# Fitting a minibinder to Fe(2+) transport protein A

How can a small protein grip a surface where greasy side chains, charges and exposed backbone lie side by side? The strands and loops of Fe(2+) transport protein A from Escherichia coli O157:H7 pose this problem to a 92-residue minibinder. Every structure and binding outcome here is computed rather than measured.

Target sequence: MQYTPDTAWKITGFSREISPAYRQKLLSLGMLPGSSFNVVRVAPLGDPIHIETRRVSLVLRKKDLALLEVEAVSC

Starting binder: SIDWRRIKRELRRRLRDVAHDEEKAKELGEEVAERMLKKQIGDSNINLAVGVEPEKLKNGKVRIRFEGLILSKLTRKLLLEFYFSIEIPLPQ

Predicted complex (target, then binder):
């Protein structure tokens, strides 16, 4: 996946494959369409990935991030 | 502090019977590593995840690579980044 340190991403939606429970967990953390997150660190094997929003810092696996529909935020 | 020898030993024990199945080894490896780390750290104010990559070797063993990140919920900073691997012989 193209997540690299110091990049920003805007969430545009969720994959249809996301479970309702996991979607609710992400929503409770502020990870919802219209919100953004920054990639802070990617472990050398490419997984897991440290991201940060205004509200929280999270460590997620690539498979978890793949459940998000995103677009890169350009400077 | 984290007892890495104990974690590796338990992972070898728990993964022995599933090492032949890449998907099951990934799933169980993630579960066991995360649970043991949470238990050993004993602090509910952490966020952690472990990535697991099994690889079948030509010598009839499976190398299972683990990498993880541990964050403080309180400071939002990285507390630890770790990497290790174990090798498991496939059962007869």
């Amino acid at each position: 996946m193209q997540y690299t340190p110091d990049t920003a991403w805007k969430i545009t939606g969720f994959s249809r494959e996301i479970s309702p429970a996991y979607r609710q967990k992400l929503l409770s953390l502020g990870m919802l369409p219209g919100s953004s997150f920054n990639v802070v660190r990617v472990a050398p094997l490419g997984d897991p990935i440290h991201i940060e929003t205004r509200r929280v810092s999270l460590v997620l696996r690539k498979k978890d991030l793949a459940l998000l529909e995103v677009e890169a935020v350009s400077c | 502090s984290i007892d890495w020898r104990r974690i590796k030993r338990e992972l070898r024990r728990r993964l022995r019977d599933v090492a032949h199945d890449e998907e099951k080894a990934k799933e169980l490896g993630e579960e066991v590593a995360e649970r043991m780390l949470k238990k050993q750290i004993g602090d509910s104010n952490i966020n952690l995840a472990v990535g697991v990559e099994p690889e079948k070797l030509k010598n009839g063993k499976v190398r299972i690579r683990f990498e993880g990140l541990i964050l403080s919920k309180l400071t939002r900073k990285l507390l630890l980044e770790f990497y290790f691997s174990i090798e498991i012989p496939l059962p007869q």

Each mutant is built from and compared with the incumbent, the best design so far. Residues are the binder's unless marked as the target's.

## p.Gly51Val, p.Leu71Ser and p.Arg76Trp

Problem: What happens with valine in strand 1, serine in strand 2 and tryptophan in a loop?

Solution: The modelled interaction gets weaker. In the incumbent, Gly51 grazes the target, Leu71 covers target His50 and Ser57 through Val59, and Arg76 pairs with target Glu52. Losing nonpolar bulk and charge may hurt, but the mutant cannot be placed reliably.

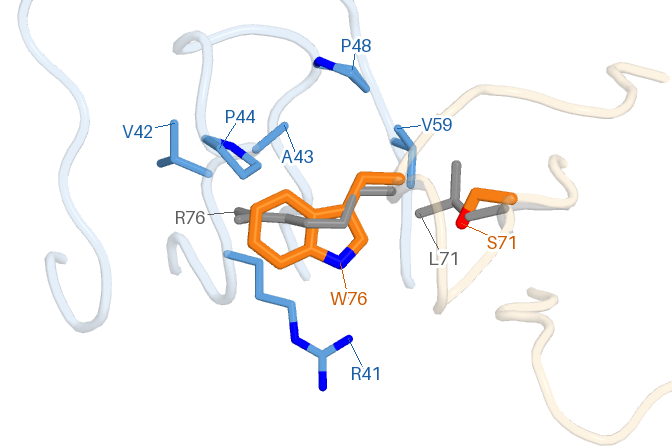
Changes p.Arg76Trp and p.Leu71Ser (old side chains gray, new orange) with target Arg41, Pro48 and Val59 (blue), the old binder overlaid on the new pose. These views use one predicted model apiece and draw its polar contacts as dashes; the discussion ignores those that don't recur across predictions.

## p.Gly51Ile, p.Leu69His and p.Arg76Thr

Problem: How do isoleucine and histidine in the strands fare alongside a loop threonine?

Solution: Predicted binding is about level, so the incumbent stays. The original Leu69 rests against target Pro48 and Val59; the mutant's placement is uncertain, and contacts cannot explain the tie.

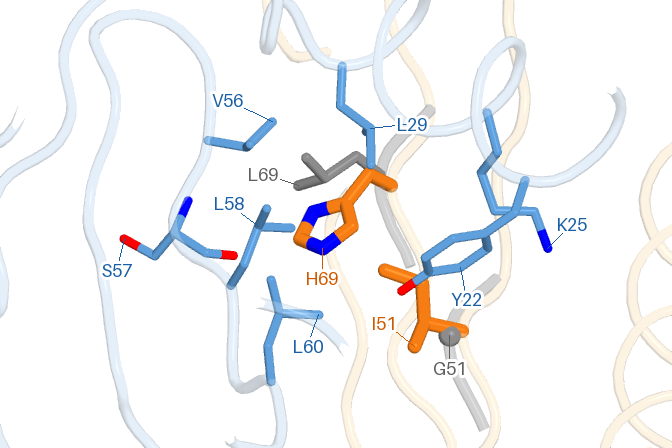
Changes p.Leu69His and p.Gly51Ile with target Tyr22, Val56 and Leu58, the old binder overlaid on the new pose.

## p.Asn47Leu, p.Gly51Ala and p.Glu67Gly

Problem: What if strand 1 grows greasier while strand 2 sheds a glutamate?

Solution: The modelled interaction gets far stronger, and all three changes carry forward. Leu47, like asparagine, only brushes the target, while Ala51 settles against target Asp47. Gly67 gives up glutamate's packing and its hydrogen bond to the target Leu45 backbone. Removing a negative charge near target Asp47 may outweigh that loss, though this mutant isolates no cause.

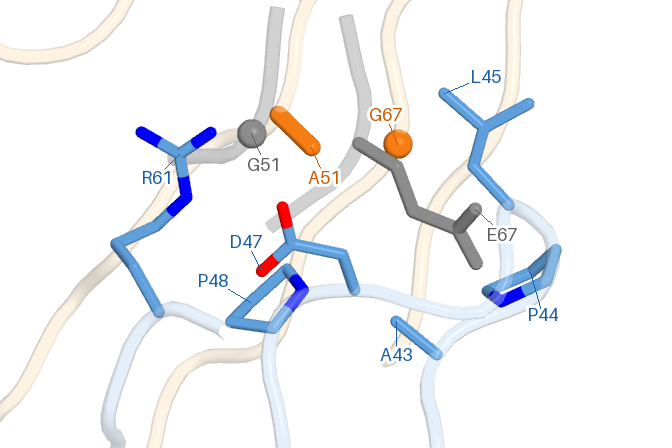
Changes p.Glu67Gly and p.Gly51Ala with target Leu45, Asp47 and Pro48.

## p.Ala49Ile

Problem: How does a branched side chain suit this strand 1 position?

Solution: It comes out far behind in the prediction. Ala49 sits against target Pro48 and Val59, whereas isoleucine yields no dependable pose. Branching close to the backbone may crowd this spot.

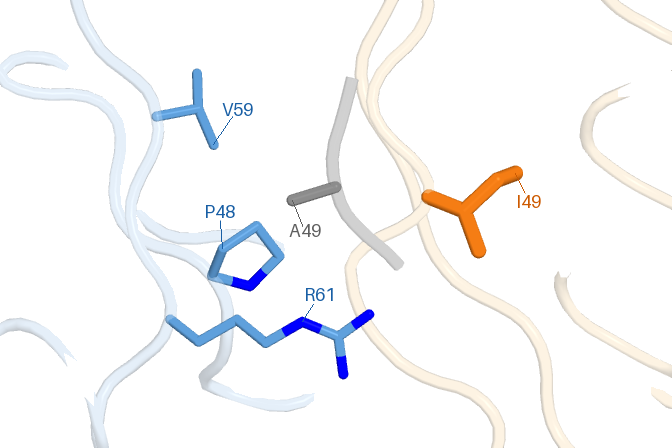
Change p.Ala49Ile with target Pro48, Val59 and Arg61.

## p.Ala49Leu

Problem: What about leucine, which branches farther out?

Solution: It is predicted to impair binding slightly. Leu49 keeps alanine's partners and adds target Leu60 and Arg61, but Leu69 leaves target Ile49 and Arg76 rearranges its hydrogen bonds. The bulk seems to fit at a cost elsewhere.

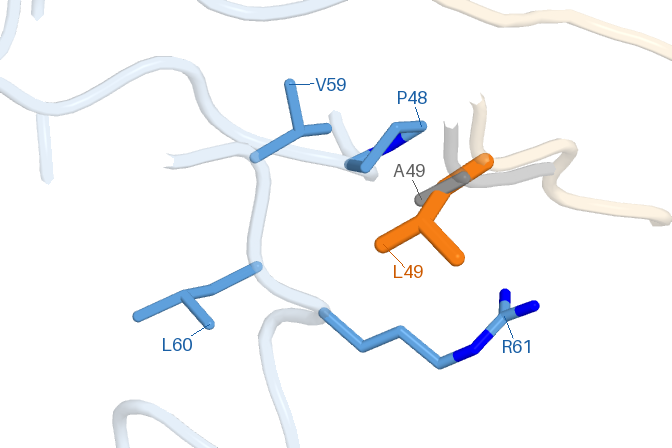
Change p.Ala49Leu with target Pro48, Val59, Leu60 and Arg61.

## p.Leu47Asn

Problem: What does returning asparagine to strand 1 do?

Solution: The mutant comes out ahead in the prediction and becomes the incumbent, retaining Ala51 and Gly67. Where leucine skimmed the surface, Asn47 lies against target Val59 and hydrogen-bonds to its backbone. An amide can satisfy exposed backbone as a hydrocarbon cannot, which probably explains the gain.

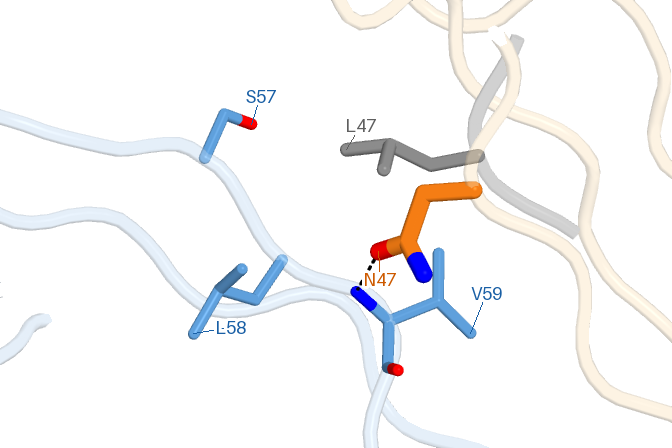
Change p.Leu47Asn with target Ser57, Leu58 and Val59.

## p.Arg76His

Problem: How does histidine compare with the loop's long arginine?

Solution: The prediction hardly moves, and arginine stays. His76 loses target Arg54 and Arg55 but still touches target Val56. Its own backbone keeps a hydrogen bond to target Ser57, perhaps making the side chain less important.

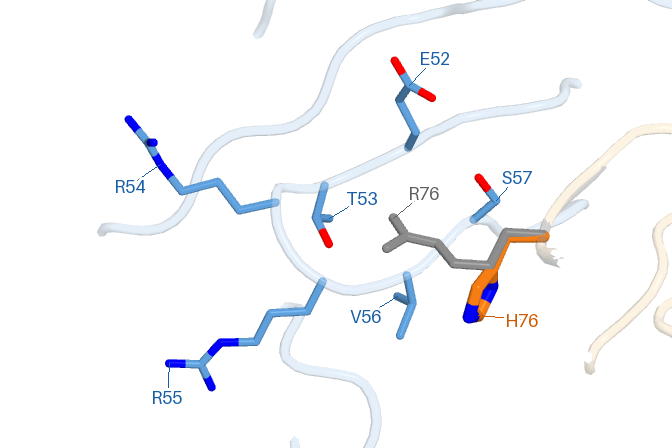
Change p.Arg76His with target Arg54 through Ser57.

## p.Glu30Asp, p.Val52Met and p.Gly68Val

Problem: What follows from shortening a helix 2 acid and enlarging two strand residues?

Solution: The modelled interaction gets much weaker, and the pose changes. Glu30's salt bridge to target Arg61 disappears, as does Gly68's light touch on target Ala43 and Pro48. None of the new residues holds a lasting contact, and blame cannot be apportioned.

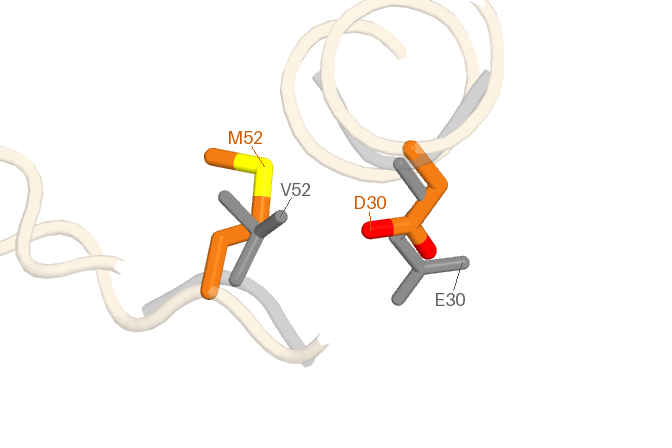
Changes p.Glu30Asp and p.Val52Met, the old binder overlaid on the new pose, with no target residue near enough to draw.

## p.Gly68Ser

Problem: What does a small side chain do at this strand 2 glycine?

Solution: It is predicted to impair binding. Ser68 still only grazes target Ala43 and Pro48, while Asn47 and Ala49 lose packing. Even serine may nudge the binder's sheet out of position.

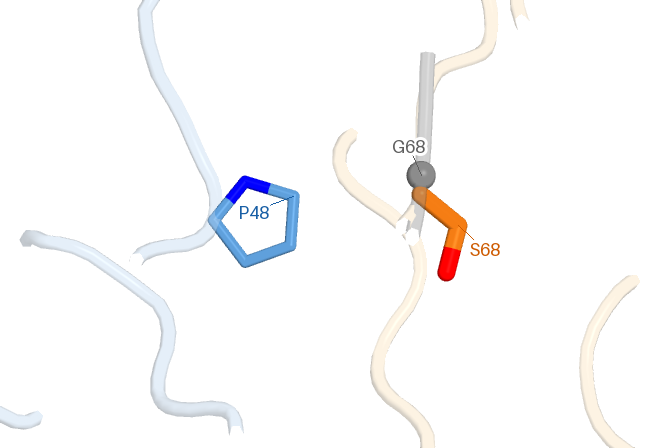
Change p.Gly68Ser with target Pro48.

## p.Ala51Gly

Problem: How much does this strand 1 methyl group matter?

Solution: Predicted binding is essentially unchanged, and alanine stays. Packing against target Asp47 fades to a light touch. With Leu47 also dispensable, removing Glu67 looks like the main source of the earlier large gain.

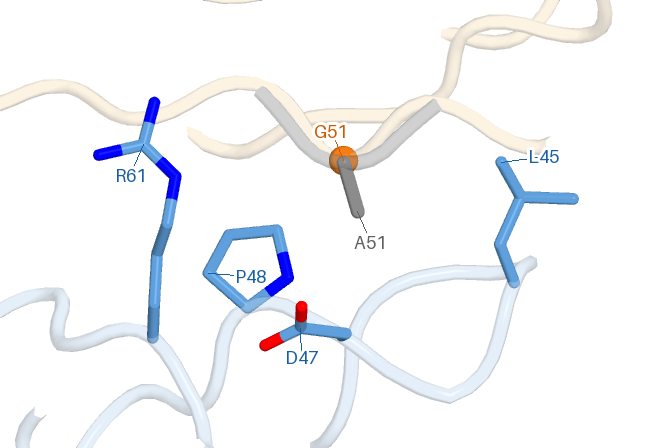
Change p.Ala51Gly with target Leu45, Asp47 and Pro48.

## p.Arg65Leu, p.Gly68Tyr and p.Arg76Glu

Problem: What if two arginines go and strand 2 gains an aromatic ring?

Solution: The prediction is roughly a tie, leaving the incumbent in place. The pose differs: position 65 moves from target Leu45 to target Leu32, Gly34 and Ser35, Glu76 brushes target Pro20, and Tyr68 finds no stable partner. This says little about what the original pose tolerates.

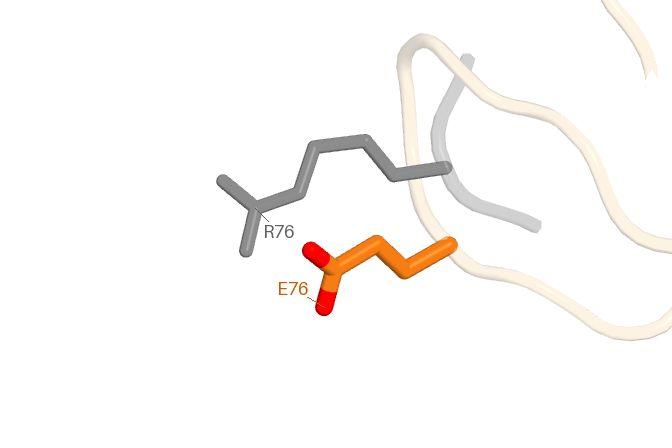
Change p.Arg76Glu, the old binder overlaid on the new pose, with no target residue near enough to draw.

## p.Arg76Trp

Problem: How does the loop tryptophan fare alone?

Solution: It runs about even in the prediction and is not kept. Trp76 leans on target Val56 and Ser57 without arginine's hydrogen bonds, suggesting that a broad ring can compensate through packing.

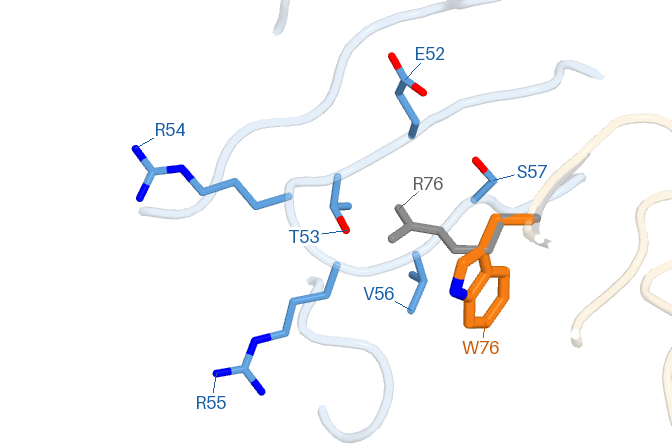
Change p.Arg76Trp with target Arg54 through Ser57.

## p.Leu71Ser, p.Arg76Asn and p.Phe82Met

Problem: What comes of two smaller polar residues plus methionine in strand 3?

Solution: The mutant falls far behind in the prediction. Ser71 keeps target His50 but loses target Ser57 through Val59. Asn76 hydrogen-bonds to target Ser57, and Met82, like phenylalanine, skims target Pro44. Since position 76 tolerates other changes, losing Leu71's nonpolar cover is the likeliest cause, though it is not isolated.

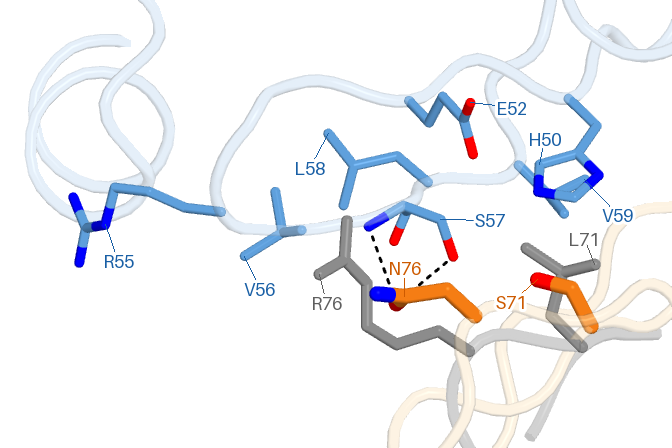
Changes p.Arg76Asn and p.Leu71Ser with target His50 and Ser57 through Val59.

## p.Leu28Lys, p.Gly67Ala and p.Tyr83Glu

Problem: How do new charges in helix 2 and strand 3 combine with a strand 2 methyl?

Solution: The modelled interaction holds about steady, and the incumbent remains. Ala67 gains packing against target Leu45, while Glu83 loses it but keeps target Pro44, so the effects may cancel. Position 28 has no consistent partner either way.

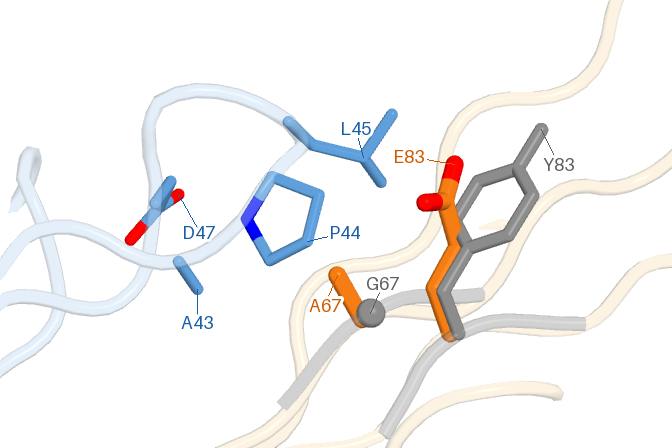
Changes p.Gly67Ala and p.Tyr83Glu with target Pro44 and Leu45.

## p.Gly67Ser

Problem: What does a hydroxyl do at this strand 2 position?

Solution: It is predicted to improve binding and carries forward. Glycine barely reached the target loop; Ser67 hydrogen-bonds to the backbone of target Leu45 and Asp47 and nestles against that leucine. Arg76 also regains its salt bridge to target Glu52. Serine plausibly supplies a polar partner without glutamate's length or charge.

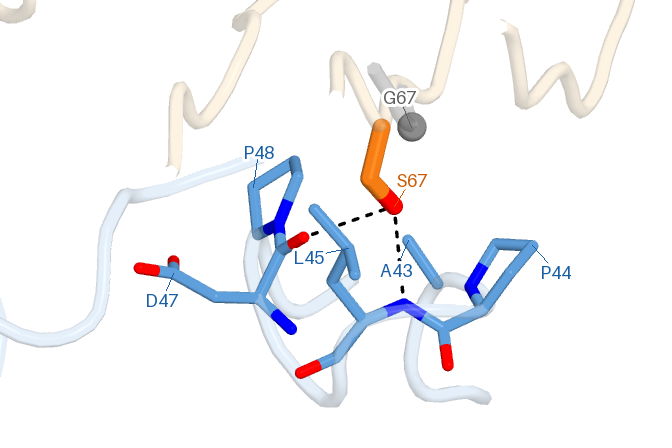
Change p.Gly67Ser with target Leu45, Asp47 and Pro48.

## p.Glu30Asp

Problem: What happens when the helix 2 acid is shortened alone?

Solution: The modelled interaction gets weaker. Glu30 lies along target Arg61 and forms salt bridges with it and target Lys63. Asp30 keeps only the bridge to the arginine, suggesting that reach matters as well as charge.

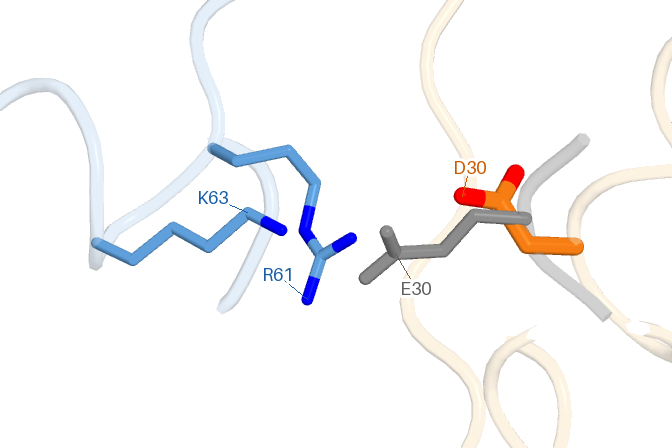
Change p.Glu30Asp with target Arg61 and Lys63.

## What this target wants

The best design carries p.Gly51Ala and p.Glu67Ser and comes out far ahead of the start in the prediction.

Final binder: SIDWRRIKRELRRRLRDVAHDEEKAKELGEEVAERMLKKQIGDSNINLAVAVEPEKLKNGKVRIRFSGLILSKLTRKLLLEFYFSIEIPLPQ

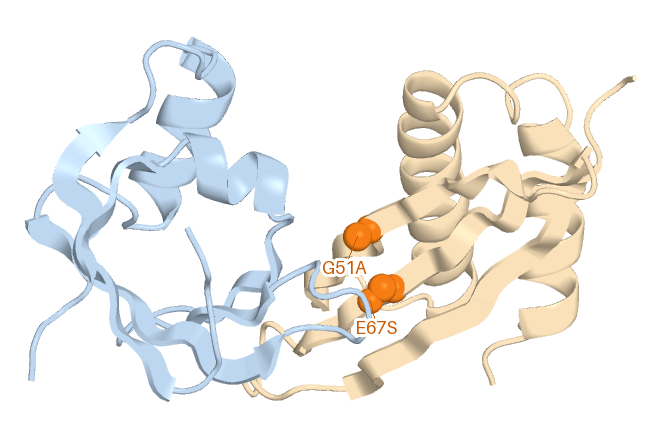
The final complex, target pale blue and binder pale orange, with side chains that differ from the start as orange spheres.

The predictions favor a nonpolar centre, with compact Ala49 beside Leu69 and Leu71 over target Pro48, His50 and Val59. Around it, they favor small neutral hydrogen bonders facing target backbone: Asn47 at target Val59, and Ser67 at target Leu45 and Asp47. At the rim, they prefer Glu30, long enough to reach target Arg61 and Lys63. Position 76 accepts arginine, histidine or tryptophan, and position 51 alanine or glycine.

They disfavor bulk at 49, especially isoleucine, replacing Gly68 in this pose, and shortening Glu30. Less directly, they argue against serine at 71 and glutamate at 67.